# Side-chain swaps in a nanobody against a Leptospiraceae sporulation protein

The target was a sporulation protein from a Leptospiraceae bacterium, possibly a single domain of it.

Target sequence: MSLMDSFKSMVGKGLPKVEVKLKKTEAAVLESVKGMATITGGEYPVEIEKIVLYMQTLEENVETSKTHESSSKVGTITFNDYALEVGETIELPFQIKIPKSNLLTSTAIKNFVKVHLSISGQDTFGVCEIKII

Starting nanobody, numbered sequentially along the chain: QVQLVQSGGGLVQAGGSLRLSCAASVRNSLIVYMGWYRQAPGKQRELVADIYTYGMKNYADSGKGRFTISRDNAKNTVYLQMNRLKPEDTAVYYCHALYLRRKLGDAWGQGTQVTVSS

Folding the sequences together gives this model.
């Protein structure tokens, strides 16, 4: 890793891109949903430490206009010394189960499947909206 | 390349049990998914059970409640415990793995015969 690459990692430039696609965008609690995470290397090589799968819920309080975020971990994939090269693309199939306690989607509540990428540097993530019914 | 070596199987009376094992010979590869499939003569290969590295499991209806899939991550080994076996469970059983080495790849085991006599 060059000095310029180290500087870019310190300020978060050139991070890998995480795209999340789901087989369906609507599901009930306790239902299983299959998806694909596509991870594309950025402007410098990084070591992938782990990928964490979350159900993420955003709640808007209509009286205060503030948004409350909560997350439930639904899976973790731990890597051992995986170097993600510049521009390298990997595809990871996954399946999650919607937690029983997950809030239903409404006018004030949005739900997402979040794929969090932990790397040697600043972490990044991707999301895909899903309607919980 | 990832190689999958199966063990277990054989002949058993109806109502009996068998435990299938599938060990992956891996270095520098992450196995993200392992599954058991079966194929009876003249039929298509069908999923029996699968498991993701983080413990998410699925079971086909034909074995639900009788079969249990489990994984020993330290040994890169997946197991299929089959209880209350029926003649209809007679088939060649194959394990399947999805792994990441530089890109997503897959491997199949050699197959093991399970025969359930009435």
């Amino acid at each position: 890793m060059s000095l310029m690459d180290s500087f870019k990692s310190m300020v978060g430039k050139g991070l890998p891109k995480v795209e999340v696609k789901l087989k369906k965008t609507e599901a009930a609690v306790l239902e299983s949903v299959k998806g694909m995470a596509t991870i594309t290397g950025g402007e410098y090589p990084v070591e992938i430490e782990k990928i964490v799968l979350y159900m993420q819920t955003l709640e808007e309080n209509v009286e205060t206009s503030k948004t409350h975020e909560s997350s439930s971990k639904v899976g973790t994939i731990t890597f051992n010394d995986y170097a993600l090269e510049v521009g390298e693309t990997i595809e990871l199939p996954f399946q999650i189960k919607i937690p029983k306690s997950n809030l239903l989607t409404s006018t004030a509540i949005k739900n997402f499947v979040k794929v969090h990428l932990s790397i040697s540097g600043q972490d990044t993530f991707g999301v895909c909206e899903i309607k919980i019914i | 390349q990832v190689q999958l070596v199966q063990s277990g199987g054989g002949l058993v009376q109806a109502g009996g049990s068998l435990r299938l094992s599938c060990a992956a010979s891996v270095r520098n590869s992450l196995i993200v998914y392992m599954g058991w499939y079966r194929q009876a003569p003249g039929k298509q290969r069908e999923l029996v059970a699968d498991i993701y590295t983080y413990g998410m499991k699925n079971y086909a209806d034909s074995g639900k409640g009788r079969f249990t899939i489990s994984r020993d991550n330290a040994k890169n080994t997946v197991y299929l415990q089959m209880n209350r076996l029926k003649p209809e469970d007679t088939a060649v059983y194959y394990c399947h793995a999805l792994y990441l080495r530089r890109k997503l790849g897959d491997a199949w085991g050699q197959g093991t015969q399970v025969t359930v006599s009435s």

All structures and outcomes were computed from models of the interface, not measured.

## L30→I and K57→P

The L30→I, K57→P variant was predicted to lose much affinity relative to the starting design, the first reference. Binder L30, in CDR1, had rested against target F79, whereas K57, in CDR2, had no stable contact. The variant could not be placed reliably on the target. Isoleucine's early branch or proline's backbone constraint may have been responsible.

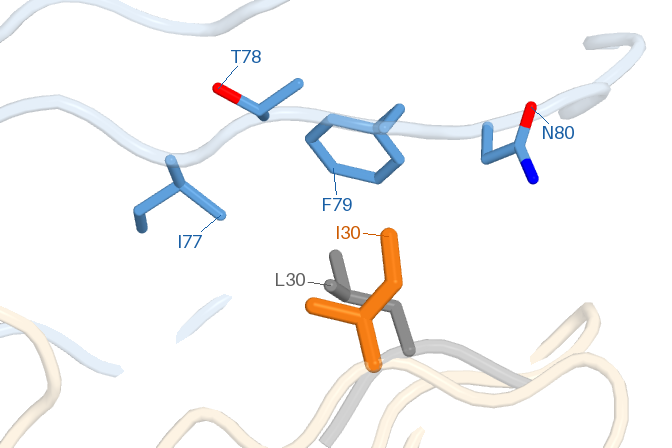
L30→I beside target I77, T78 and F79, with the old side chain gray, the new one orange and target residues blue. These views use one predicted model apiece and draw its polar contacts as dashes; some don't hold up in repeat predictions, and the text doesn't count them.

## Y54→A and L98→I

When Y54→A and L98→I were modeled, the complex was strongly destabilized, leaving no dependable pose. In CDR2, binder Y54 had covered target L53, G75 and I77 and hydrogen-bonded to the Q95 backbone, while L98, in CDR3, only grazed target P93. Losing the tyrosine's ring and hydroxyl seemed the likelier cause.

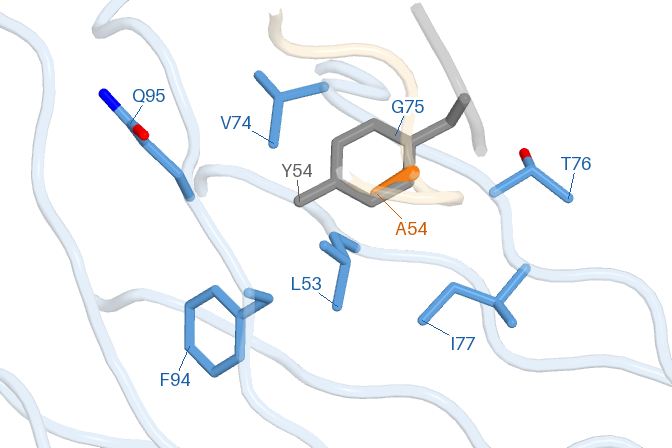
Y54→A with target L53, G75, I77 and Q95.

## Y52→P and L100→N

The variant carrying Y52→P and L100→N was predicted to bind far more weakly than the reference. Binder Y52, in CDR2, had lain against target F94 and Q95, and L100, in CDR3, against target F79 and Y82. No convincing complex emerged, plausibly because one swap removed an aromatic ring and the other brought a polar amide to a hydrophobic patch.

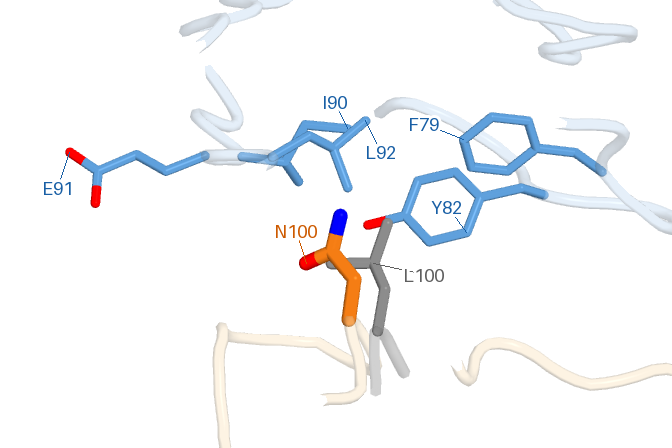
L100→N, overlaid on the earlier design's pose, with target F79, Y82 and L92.

## L98→M and L100→I

Together, L98→M and L100→I produced tighter predicted binding, and this variant became the reference. Binder I100 kept target Y82 but exchanged F79 for I90 and L92, while M98 made no persistent contact. Elsewhere, binder V32 gained target P93, and binder T53 lost its packing against target I77. A better fit of isoleucine to the aliphatic strand residues could explain the gain, although neither swap was tested alone.

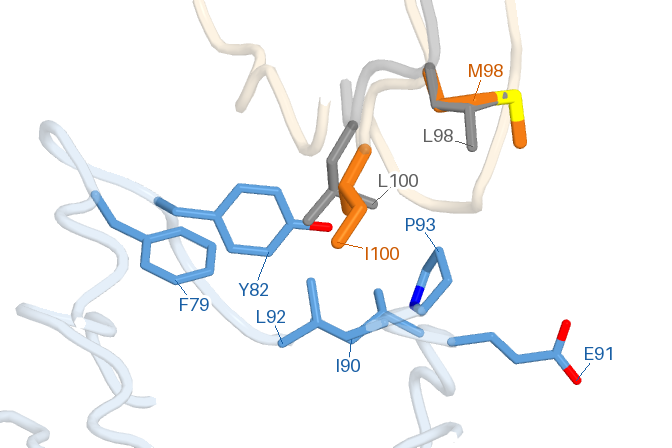
L100→I and L98→M with target F79, Y82, I90, L92 and P93.

## V32→M and R102→K

The V32→M, R102→K variant was expected to lose considerable affinity, and its position on the target was unresolved. In CDR1, binder V32 had nestled against target L92 and P93, where methionine may have been too long. R102, in CDR3, had bonded to target Y82 through its own backbone, so the contacts gave no clear reason for lysine to be harmful.

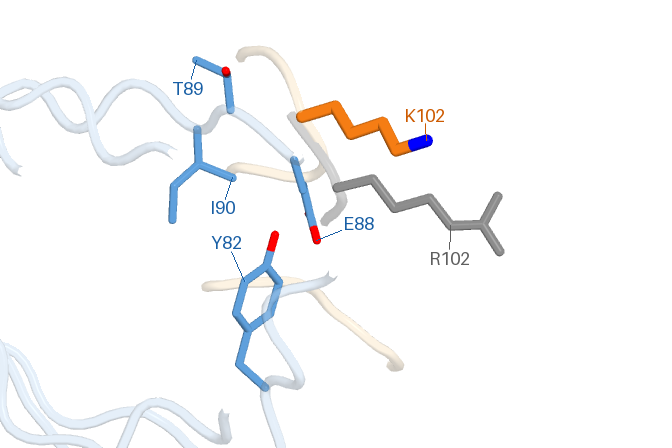
R102→K near target Y82, E88 and I90.

## V32→M and Y52→L

Modeling V32→M with Y52→L greatly destabilized the complex and gave no trustworthy arrangement. The swaps altered neighboring contacts, those of binder V32 with target L92 and P93 and of binder Y52 with target F94 and Q95. Leucine preserved hydrophobicity but not a flat ring, and methionine again added length. Either could have spoiled the fit.

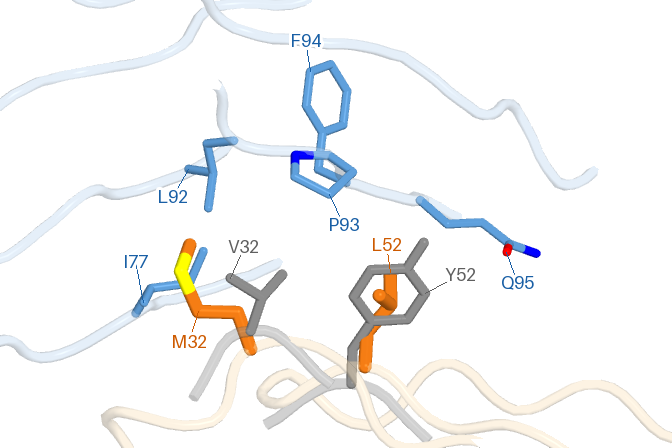
V32→M and Y52→L, superimposed on the earlier design's pose, with target L92, P93, F94 and Q95.

## Y52→S

Built from the reference, the Y52→S variant was by far the weaker predicted binder, with no reliable binding mode. Serine retained a hydroxyl but lacked the ring that had met target F94 and Q95. As a lone swap, it implicated binder position 52 directly and suggested a need for a broad aromatic surface.

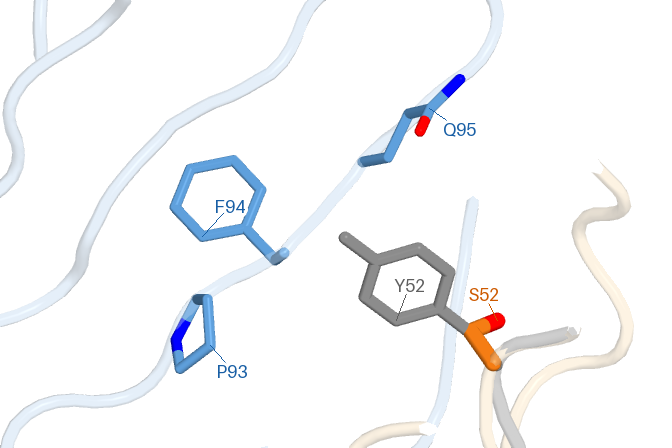
Y52→S, laid over the earlier design's pose, with target P93, F94 and Q95.

## L30→I and Y52→E

Combining L30→I with Y52→E produced much weaker predicted binding, and the pose became uncertain. Binder L30 had by then reached both target I77 and F79. Glutamate replaced the ring beside target F94 and Q95 with a charge that is costly to bury. That change could have sufficed, leaving the effect of I30 unknown.

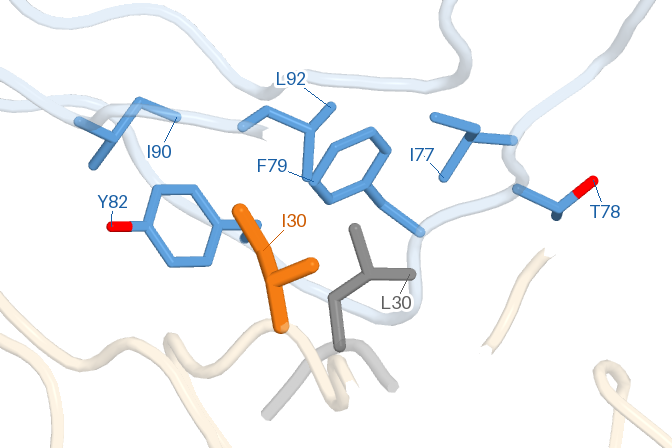
L30→I near target I77, F79 and L92.

## V32→A and Y52→S

The V32→A, Y52→S variant was predicted to lose affinity sharply and had no well-defined pose. Both swaps shrank binder side chains that had covered the target strand from L92 to Q95. Since Y52→S alone had done comparable damage, little could be concluded about alanine.

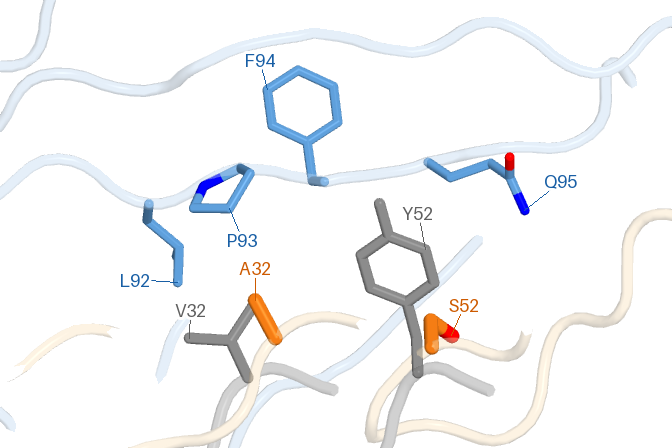
V32→A and Y52→S along target L92, P93, F94 and Q95.

## Y54→T and I100→F

With Y54→T and I100→F, the modeled complex was severely destabilized and could not be assembled with confidence. Threonine was probably too short to replace binder Y54 against target L53, G75, I77 and the Q95 backbone. Phenylalanine may also have crowded target Y82, I90 and L92, which had accommodated binder I100.

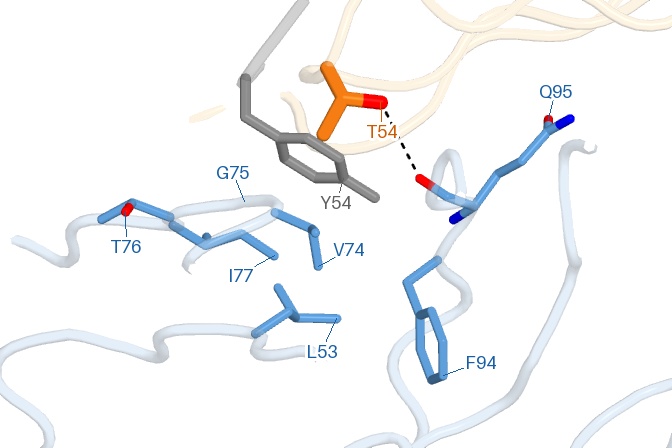
Y54→T with target L53, G75, I77 and Q95.

## K57→H and L104→Y

The variant with K57→H and L104→Y was expected to bind much more weakly than the reference, and no credible pose was found. Binder K57 had only brushed target Q95, whereas L104, in CDR3, had sat against target P93. Tyrosine may have fitted poorly in leucine's place, though histidine could not be excluded as a cause.

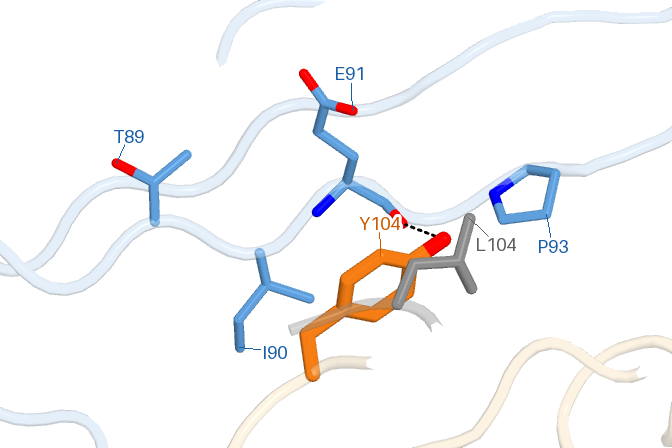
L104→Y near target I90, E91 and P93.

## Y52→W and T53→S

The swaps Y52→W and T53→S produced much tighter predicted binding, making this variant the reference. Binder W52 kept target F94 and Q95, extended to P93 and added a hydrogen bond to Q95. Binder S53, like the threonine before it, made only glancing contact with target I77. The larger indole ring was therefore the probable, though not isolated, source of the gain.

Farther away, binder R102 settled against target Y82, hydrogen-bonded to the A83 backbone and formed a salt bridge with E88. Binder V32 lost target L92, and binder I100 lost target Y82.

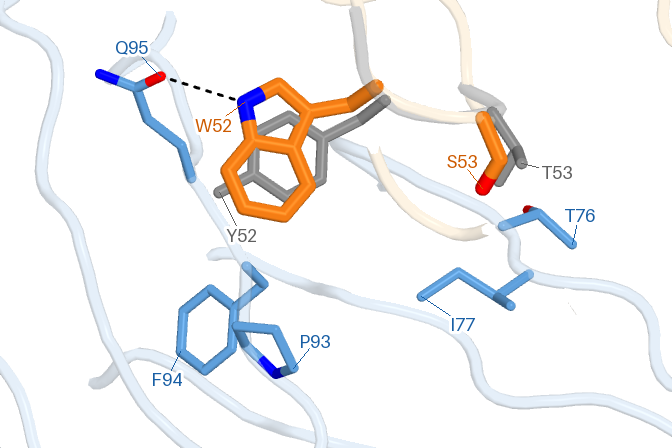
Y52→W and T53→S with target I77, P93, F94 and Q95.

## M56→L

The M56→L variant gained predicted affinity and was carried forward as the reference. In CDR2, binder M56 had touched target Q95, I96 and K97, whereas leucine kept only Q95 and I96. The contacts thus did not explain the improvement, although a less flexible side chain may cost less to immobilize.

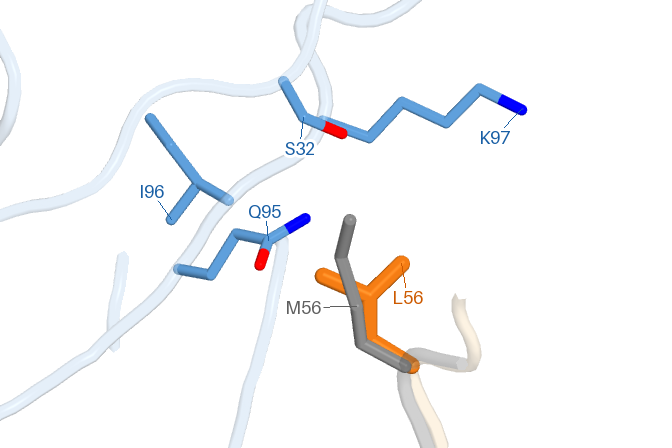
M56→L beside target Q95, I96 and K97.

## I31→L and D106→E

When I31→L and D106→E were modeled, the complex was destabilized, and the reference was retained. Neither binder position, in CDR1 and CDR3 respectively, held a lasting target contact before or after. Binder R102 nevertheless lost its packing against target Y82 and its bond to the A83 backbone, suggesting an indirect effect on loop shape.

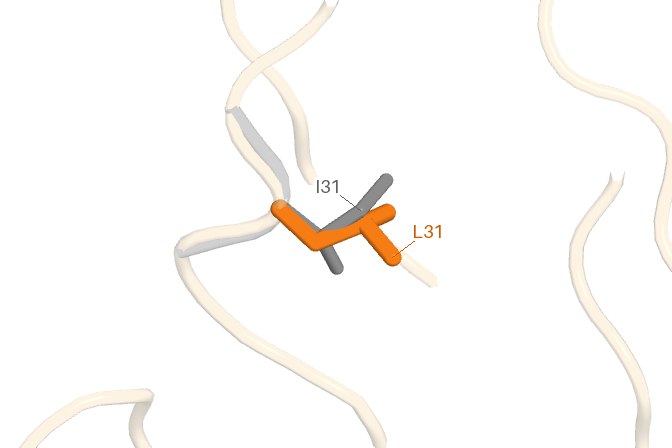
I31→L, with no target residue close enough to be drawn.

## L104→I

The L104→I variant was a far weaker predicted binder than the reference. Binder L104 had spanned target E91 and P93, but isoleucine retained only P93. Binder R102 also lost its packing against target Y82 and its salt bridge with E88. Branching nearer the backbone may have displaced CDR3, which suggested that leucine's shape mattered beyond its hydrophobicity.

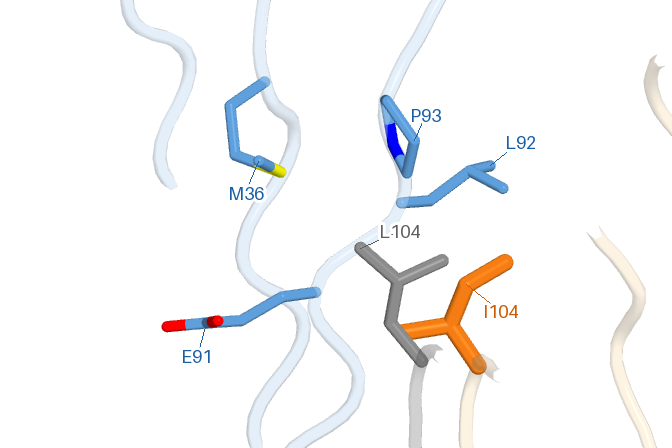
L104→I with target E91, L92 and P93.

## The resulting design

The best design carried Y52→W, T53→S, M56→L, L98→M and L100→I. It was predicted to bind far better than the starting nanobody, through a confidently modeled interface in which binder M98 now also met target P93.

Final sequence: QVQLVQSGGGLVQAGGSLRLSCAASVRNSLIVYMGWYRQAPGKQRELVADIWSYGLKNYADSGKGRFTISRDNAKNTVYLQMNRLKPEDTAVYYCHAMYIRRKLGDAWGQGTQVTVSS

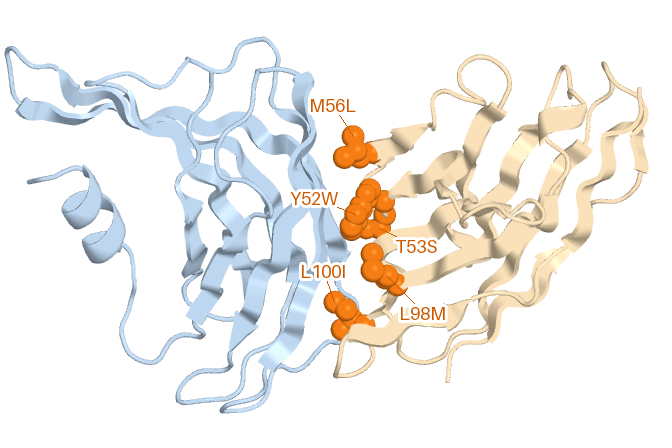
The final complex, with the target pale blue, the binder pale orange and side chains that differ from the start as orange spheres.

## What the predictions favored

The predictions favored aromatic and aliphatic cover for the target's strands. Binder position 52 did best with tryptophan over target P93, F94 and Q95, while Y54 covered target L53, G75 and I77. Both hydrogen-bonded to target Q95, as did binder N58. Around them, the favored binder residues were L30 against target I77 and F79, L56 against Q95 and I96, I100 against I90 and L92, and L104 against E91 and P93. Binder R102 supplied a long, positively charged side chain for the target loop bearing Y82, A83 and E88.

The clearest changes to avoid were serine at binder position 52 and isoleucine at 104, each tested alone. Paired swaps argued more tentatively against other nonaromatic residues at 52, small residues at 54, polar or bulky residues at 100, and changes to the noncontacting positions 31 and 106, which may help hold R102 in place.